Side-chain swaps in a minibinder designed against a DUF4286 family protein

The target was a DUF4286 family protein from Flavobacteriales, possibly one domain of it, with the sequence: MFIYNVTINVEDSIHEKWKKWMIEIHIPEVLETGCFLESRFSQVIVKEESGTTYSIQYLYNDKEDFKVYEQLYAEELRNKTEDLFGGKYVAFRTTLDIIDIKNKKSL

The starting binder had the sequence: GDDDDDDADTVVVVVFKAADGSLRARFTDANGETEVVDLDKSVVELKSPAKREALQKAQVPILLAMRKLRSLPPGSQIRHVVKVV

In silico complex, binder last:
Amino acid sequence: MFIYNVTINVEDSIHEKWKKWMIEIHIPEVLETGCFLESRFSQVIVKEESGTTYSIQYLYNDKEDFKVYEQLYAEELRNKTEDLFGGKYVAFRTTLDIIDIKNKKSL
Amino acid sequence: GDDDDDDADTVVVVVFKAADGSLRARFTDANGETEVVDLDKSVVELKSPAKREALQKAQVPILLAMRKLRSLPPGSQIRHVVKVV
């Protein structure tokens, strides 16, 4: 299983509008493509930065699922973000291969 | 033991604004081998495990460099040195 990770810094001027749009519209639209199993939207905790940094992680089963996403959906969904918030955020994107998951034993 | 091999265990990351205005990053390992990636247009892919670790460790510095470079002319760059061991 794999993670598509988007690391993004948003300026203060768009922060509240962007965060609401991410939760209510954009992340649901990404999941509606059917390419991902779940999402996790987290703020990156750092002490000193301009703006606010977030991580959005999308879990997927196979490399083919992500290949479909990149070929059919990624550009359109990125363009929507740019149309609404262009010039007020920066982002870059990585993929992660999940090597191992451990759970704490219950007592 | 405690040895002084920081240069051997470092990756230099230069975030820069290309002539076309795109934001890119150059990763240089201790052997002088470089990889250049486009941060704006695609998923960042790096062949070297050392460069992958450098990216993971420097995610916030890279983003802040990108934000600063937006208001600077093409050819502007910001350099980071990342210890990857």

All structures and changes in binding described here were computed, and none was confirmed by experiment.

The first mutant was Q59K, in the binder's second helix, where Q59 hydrogen-bonded to target T7 and packed against target F92. The predicted affinity did not move appreciably, and the starting design remained the current lead. Lysine touched both residues without the hydrogen bond, and binder K41 lost its backbone hydrogen bond to target R78, suggesting that neither bond was essential.

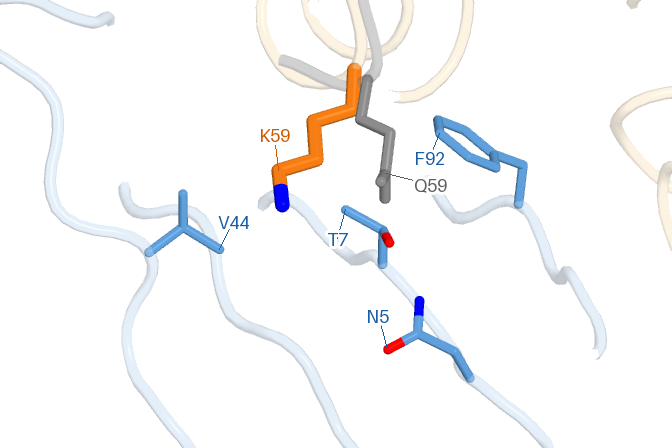
Q59K near target T7 and F92, with the old side chain gray, the new one orange and target residues blue. Only one of the repeated predictions is pictured each time, with dashes for its possible hydrogen bonds; the description keeps to bonds found in a majority of the models.

The R67Q mutant altered an arginine in the same helix that hydrogen-bonded to target N9 and the S50 backbone and lay against E11, S50 and V90. It was predicted to be the weaker binder. Glutamine kept only a hydrogen bond to S50, and binder L63 lost contact with target N9. Arginine's reach and multiple donors probably let it span this polar patch.

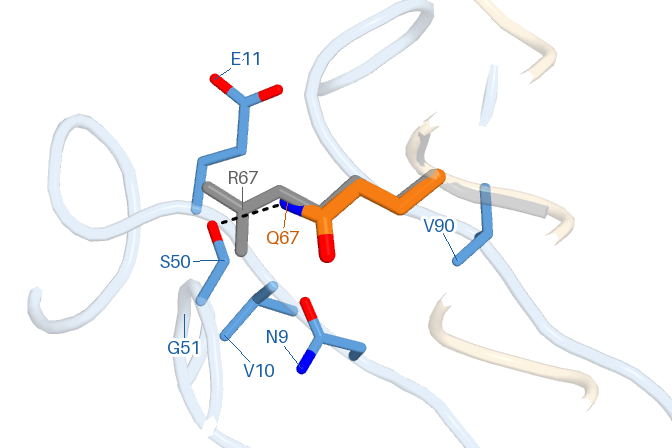
R67Q with target N9, E11, S50 and V90.

In L39I/V44S/Q59P/L64N, binder loop residues L39 and V44 had rested on target F92, as had Q59, while helical L64 had touched target E49. The mutant was dropped, with poorer predicted binding. S44 kept its backbone hydrogen bond to target R93 but left F92, P59 lost the T7 bond, and N64 gained one to E49. Binder R67 also released the target S50 backbone. Proline may have strained the helix, although no swap was isolated.

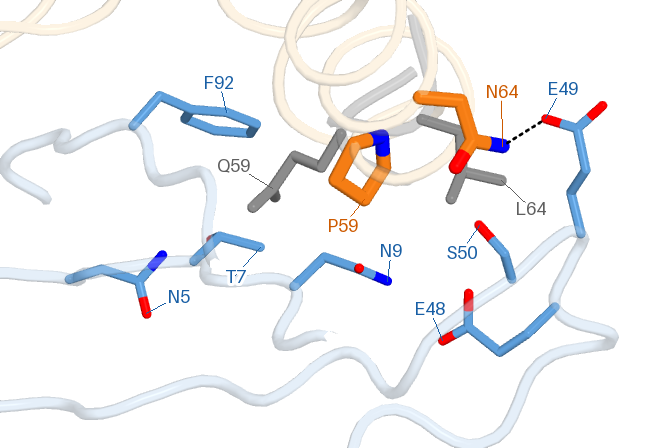
Q59P and L64N with target T7, E49 and F92.

M66I replaced a helical methionine that lay against target V90. The prediction placed it far below the current lead. Isoleucine still touched V90, but the binder loop lost the L39, K41 and V43 contacts with target F92, R78 and R93, respectively, while binder S42 gained a hydrogen bond to target E70. A rigid, β-branched side chain may have fitted poorly where flexible methionine had sat, shifting the loop.

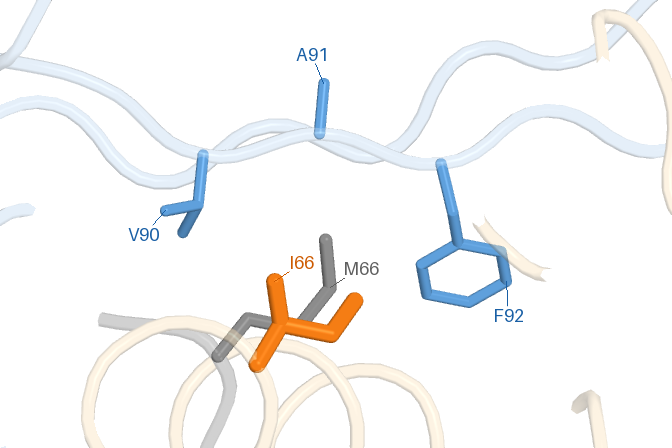
M66I with target V90, A91 and F92.

V44A/L63I/M66V/R70M changed V44 and M66 along with two further helical residues. L63 had covered target T7, I8, N9, V90, A91 and F92, and R70 had hydrogen-bonded to the backbone of target G87 and Y89. The combination was predicted to be a large setback. A44 left F92, I63 left T7 and I8, and M70 could not make arginine's hydrogen bonds. V66 still touched V90 but again put a β-branch at that position. The loss could not be assigned to one swap.

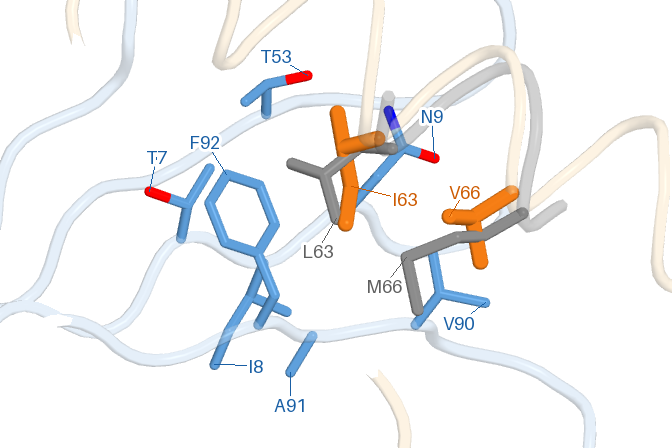
L63I and M66V with target T7, N9, V90 and F92.

Q59I/L63A/L64F/R67E altered the helical residues that had met target T7, the V90–F92 strand, E49 and N9, respectively. Under these swaps, predicted affinity fell sharply. A63 only grazed the target, I59 lacked the T7 hydrogen bond, F64 moved to target V46, and E67 no longer hydrogen-bonded to N9. Binder K68 gained a salt bridge to target E49. An emptied hydrophobic center and an acid facing an acidic region were both plausible causes.

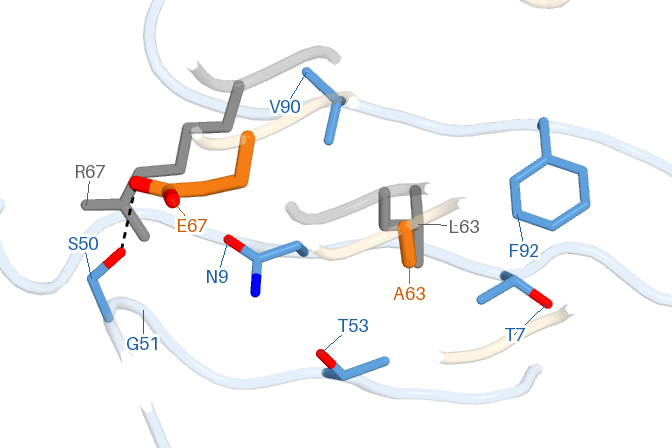
L63A and R67E with target T7, N9, S50 and F92.

The L39S/V44Q/M66L/R67D mutant changed two binder contacts with target F92, one with V90, and the arginine bonded to N9 and S50. It was modelled as a far weaker binder. No reliable bound arrangement emerged, so its contacts could not be read. Polar replacements around F92 and the charge reversal may both have contributed.

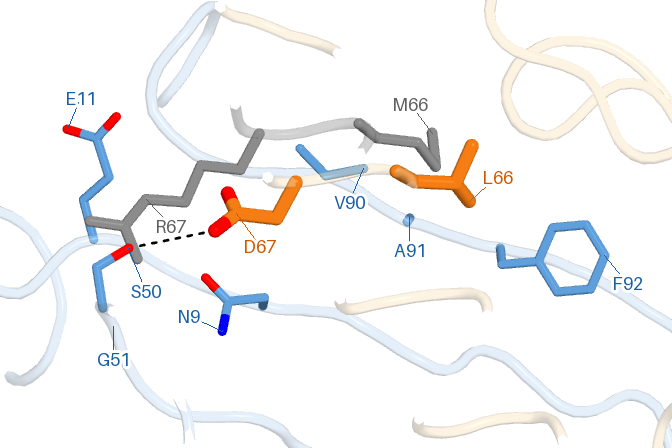
R67D and M66L with target N9, E11, S50 and V90.

K41E/V43E/M66Q/R67Q changed M66 and R67 together with two binder loop residues: K41, whose backbone bonded to target R78, and V43, which nestled against target F66, R93 and T94. It was discarded, with much worse predicted binding. Its placement on the target was also uncertain. R67Q had been unfavorable alone, and making two hydrophobic contacts polar possibly added to the cost.

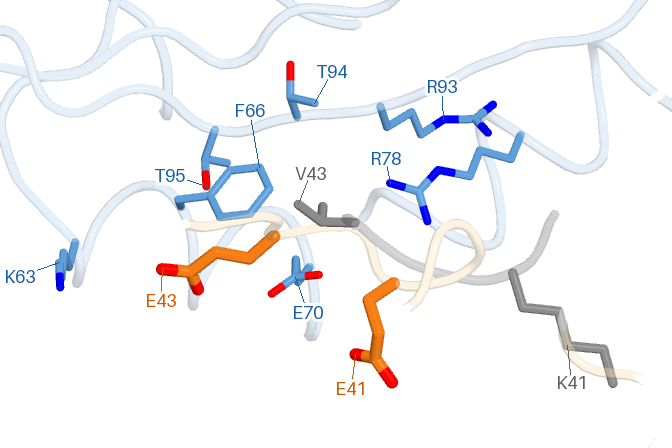
V43E and K41E with target F66, E70, R78 and R93.

V43A shortened the loop valine lying against target F66, R93 and T94. The calculation put this mutant below the current lead. Alanine reached only F66, and binder L39 lost contact with target F92, although binder M66 gained it. Valine's two methyl groups probably filled the site and steadied the loop.

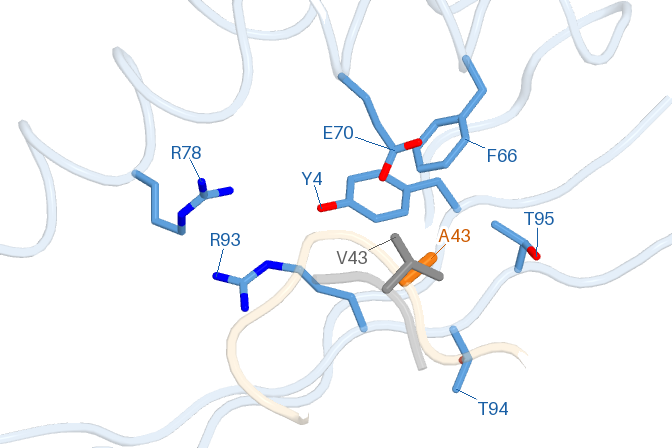
V43A with target F66, R93 and T94.

R70A removed the binder side chain that bonded to the backbone of target G87 and Y89 and lay against G87 and V90. It was a predicted setback. Alanine made no lasting contact, and added packing between binder R67 and target N9 did not compensate. Reaching those backbone carbonyls apparently required a long hydrogen-bond donor.

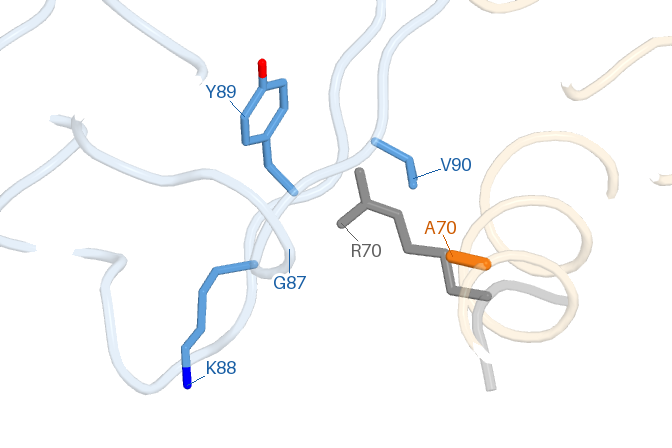
R70A with target G87, Y89 and V90.

V43E put an acid in place of the binder valine that touched target F66, R93 and T94. Under this swap, computed affinity dropped steeply. The glutamate lost that packing and sat close to target E70. Repulsion between like charges could explain why it cost more than alanine had.

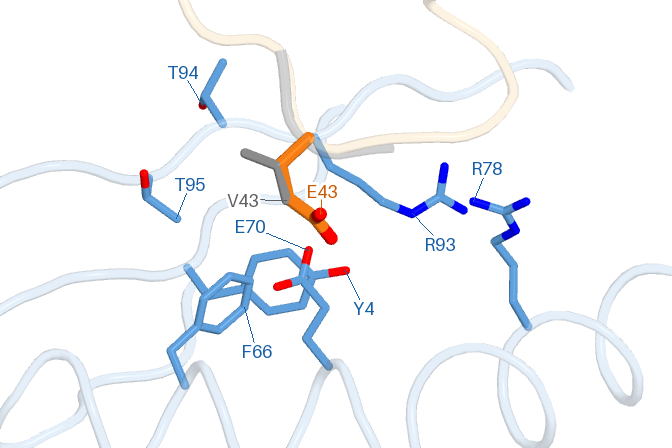
V43E with target F66, E70 and R93.

The L55E mutant replaced a leucine in the binder's second helix that rested on target F92. It was predicted to be much the weaker binder. Glutamate still touched F92 and also reached target T94, so lost contact was not the explanation. More likely, a carboxylate was costly to shield from water against an aromatic ring.

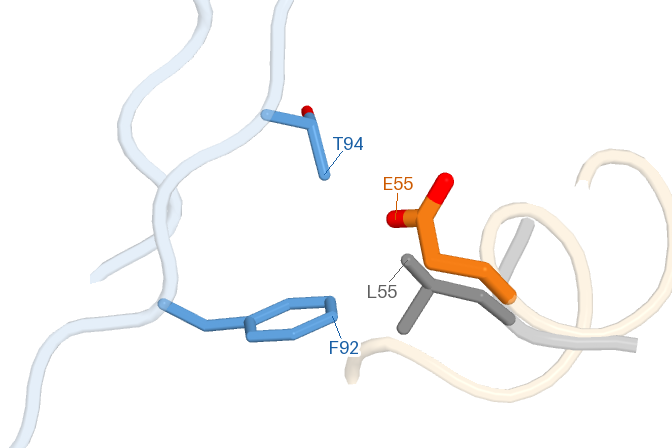
L55E with target F92 and T94.

Q59Y placed a ring where binder glutamine had bonded to target T7 and touched F92. The mutant was rejected, with far poorer predicted binding. Tyrosine packed against both residues without the hydrogen bond, and binder M66 gained contact with F92. Since lysine had shed the same bond harmlessly, the ring's bulk and rigidity were the likelier problem.

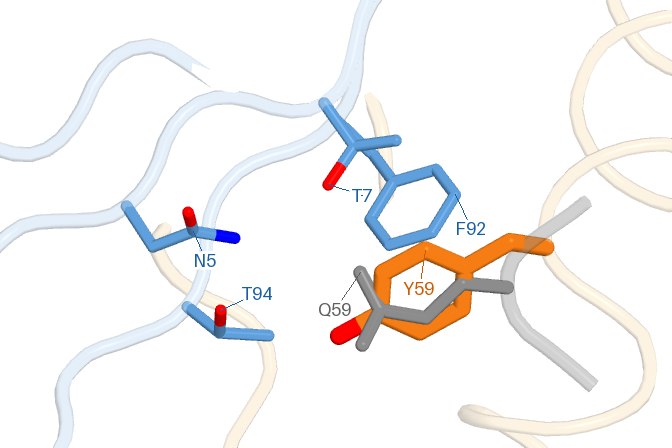
Q59Y with target T7 and F92.

V44E altered the binder loop valine that touched target F92 and paired, backbone to backbone, with target R93. Modelling placed it far below the current lead. E44 made no stable contact, and the R93 pairing passed to binder V43, which lost its packing on target F66 and R93. Binder K41 also released target R78. Serine and alanine had preserved the pairing in combination mutants, so the charge may have pushed the loop out of register.

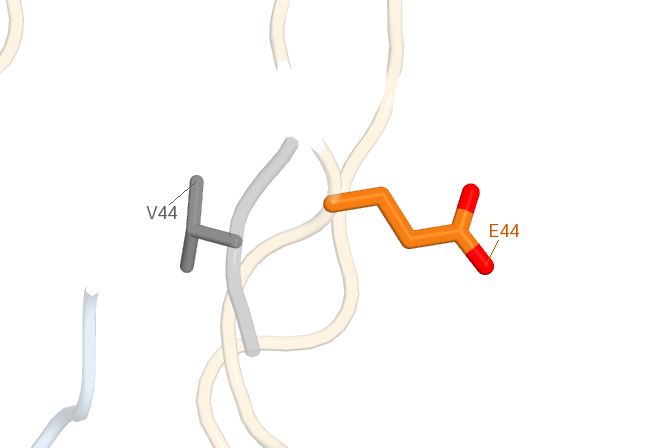
V44E, with the old binder laid onto the new pose and no target residue near enough to draw.

L63I was then tested alone, changing the binder leucine that covered target T7–N9 and V90–F92. It was a predicted improvement and became the current lead. Isoleucine retained all those contacts, and binder M66 additionally reached F92. That extra contact had also appeared in weaker mutants, so a better fit of isoleucine across the two strands was the more plausible reason. The earlier combination containing L63I had concealed this benefit.

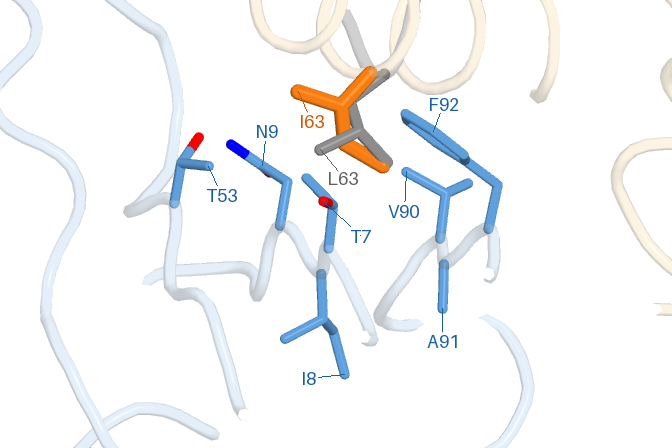
L63I with target T7, I8, N9, V90, A91 and F92.

Q56F, made on the L63I lead, replaced a helical glutamine that just brushed target L96. Under this swap, predicted affinity declined greatly. No dependable complex was obtained, leaving no contacts to explain the result, although the ring may have been too large for the site.

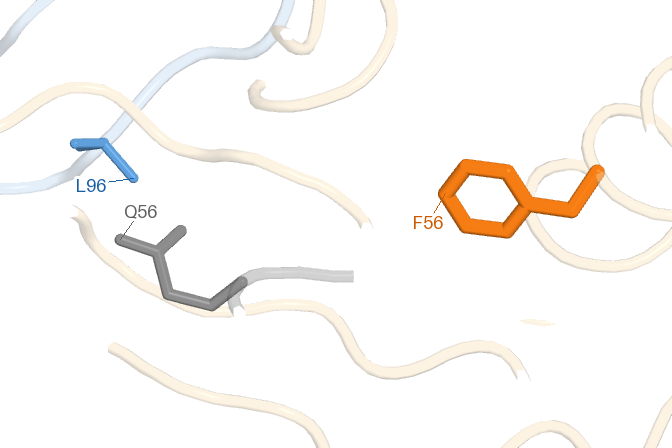
Q56F beside target L96, with the mutant laid onto the earlier design's pose.

The D6V/D40Q/S42G/Q59K mutant was also built from the L63I lead. Binder D6, in the first helix, had no steady target contact, loop residues D40 and S42 grazed target R93, and Q59 met target T7 and F92. It was predicted to be the stronger binder and became the current lead. V6 stayed clear of the target, Q40 brushed A91, G42 brushed R78 and R93, and K59 packed only on F92. Binder Q56 now rested on target L96. These contacts did not clearly explain the gain, and Q59K alone had been neutral in the starting design. Removing two acids may have suited the acidic target, or glycine may have relaxed the loop.

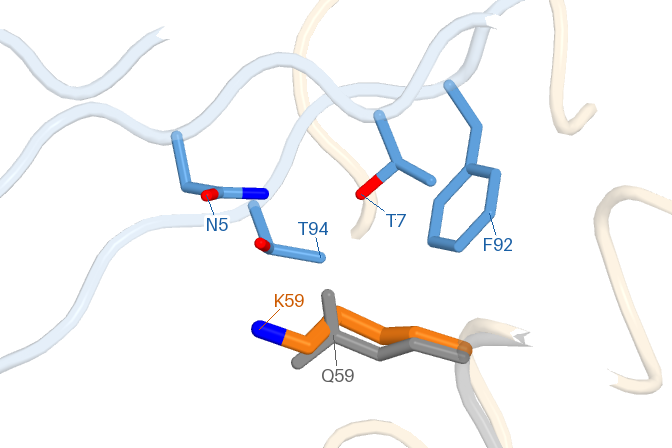
Q59K with target N5, T7, F92 and T94.

L23Y/L39M/Q56A/I62E was made on that lead. Binder L23, in the second strand, had grazed target V90, L39 had grazed A91 and F92, Q56 had rested on L96, and helical I62 on F92. The mutant was dropped, with much worse predicted binding. Y23 and M39 packed more fully on V90 and F92, respectively, but A56 left L96 and E62 put an acid against F92. Binder V43 and R70 also lost contact with target Y4 and V90, respectively. The resemblance to L55E pointed to E62, though it was not tested alone.

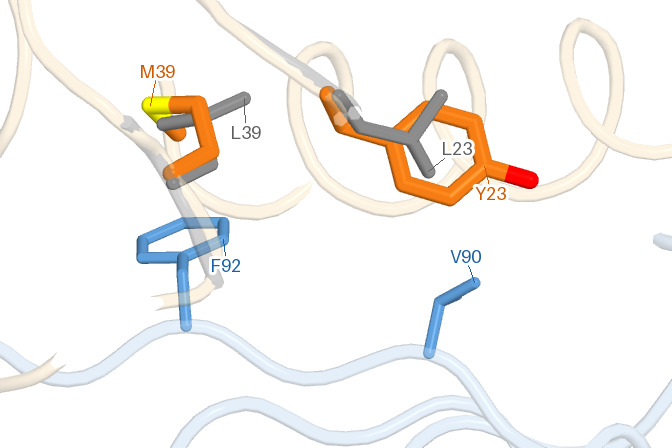
L39M and L23Y with target V90 and F92.

The best design overall carried D6V/D40Q/S42G/Q59K/L63I. It had a confidently modelled interface and was predicted to bind far better than the starting design. Its sequence was: GDDDDVDADTVVVVVFKAADGSLRARFTDANGETEVVDLQKGVVELKSPAKREALQKAKVPIILAMRKLRSLPPGSQIRHVVKVV

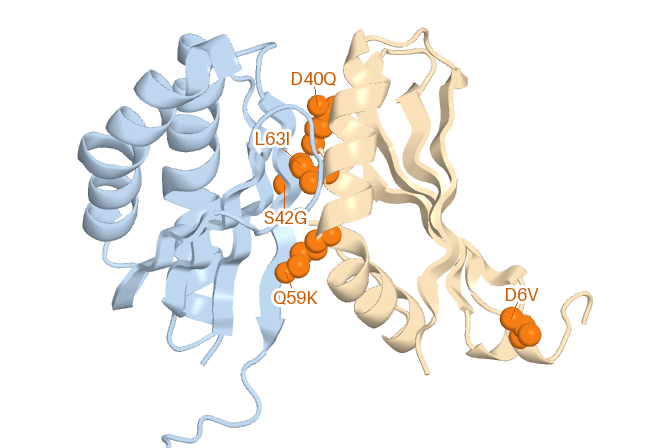
The final complex, with the target pale blue, the binder pale orange and side chains differing from the start as orange spheres.

Overall, the predictions favored hydrophobic coverage of the target strands bearing T7–N9 and V90–F92, with isoleucine at binder position 63, flanked by I62 and a flexible methionine at 66. They favored leucine at 55 and valines at binder 43 and 44, the first filling the site at target Y4, F66, R93 and T94, the second pairing with the R93 backbone. Arginines at binder 67 and 70 suited the polar edge formed by target N9, E11, S50 and the Y89 backbone, while position 59 accepted flexible glutamine or lysine. The predictions disfavored acids against target F92 or near E70, aromatic rings at binder 56 and 59, β-branching at 66, and shorter side chains at 43, 67 and 70.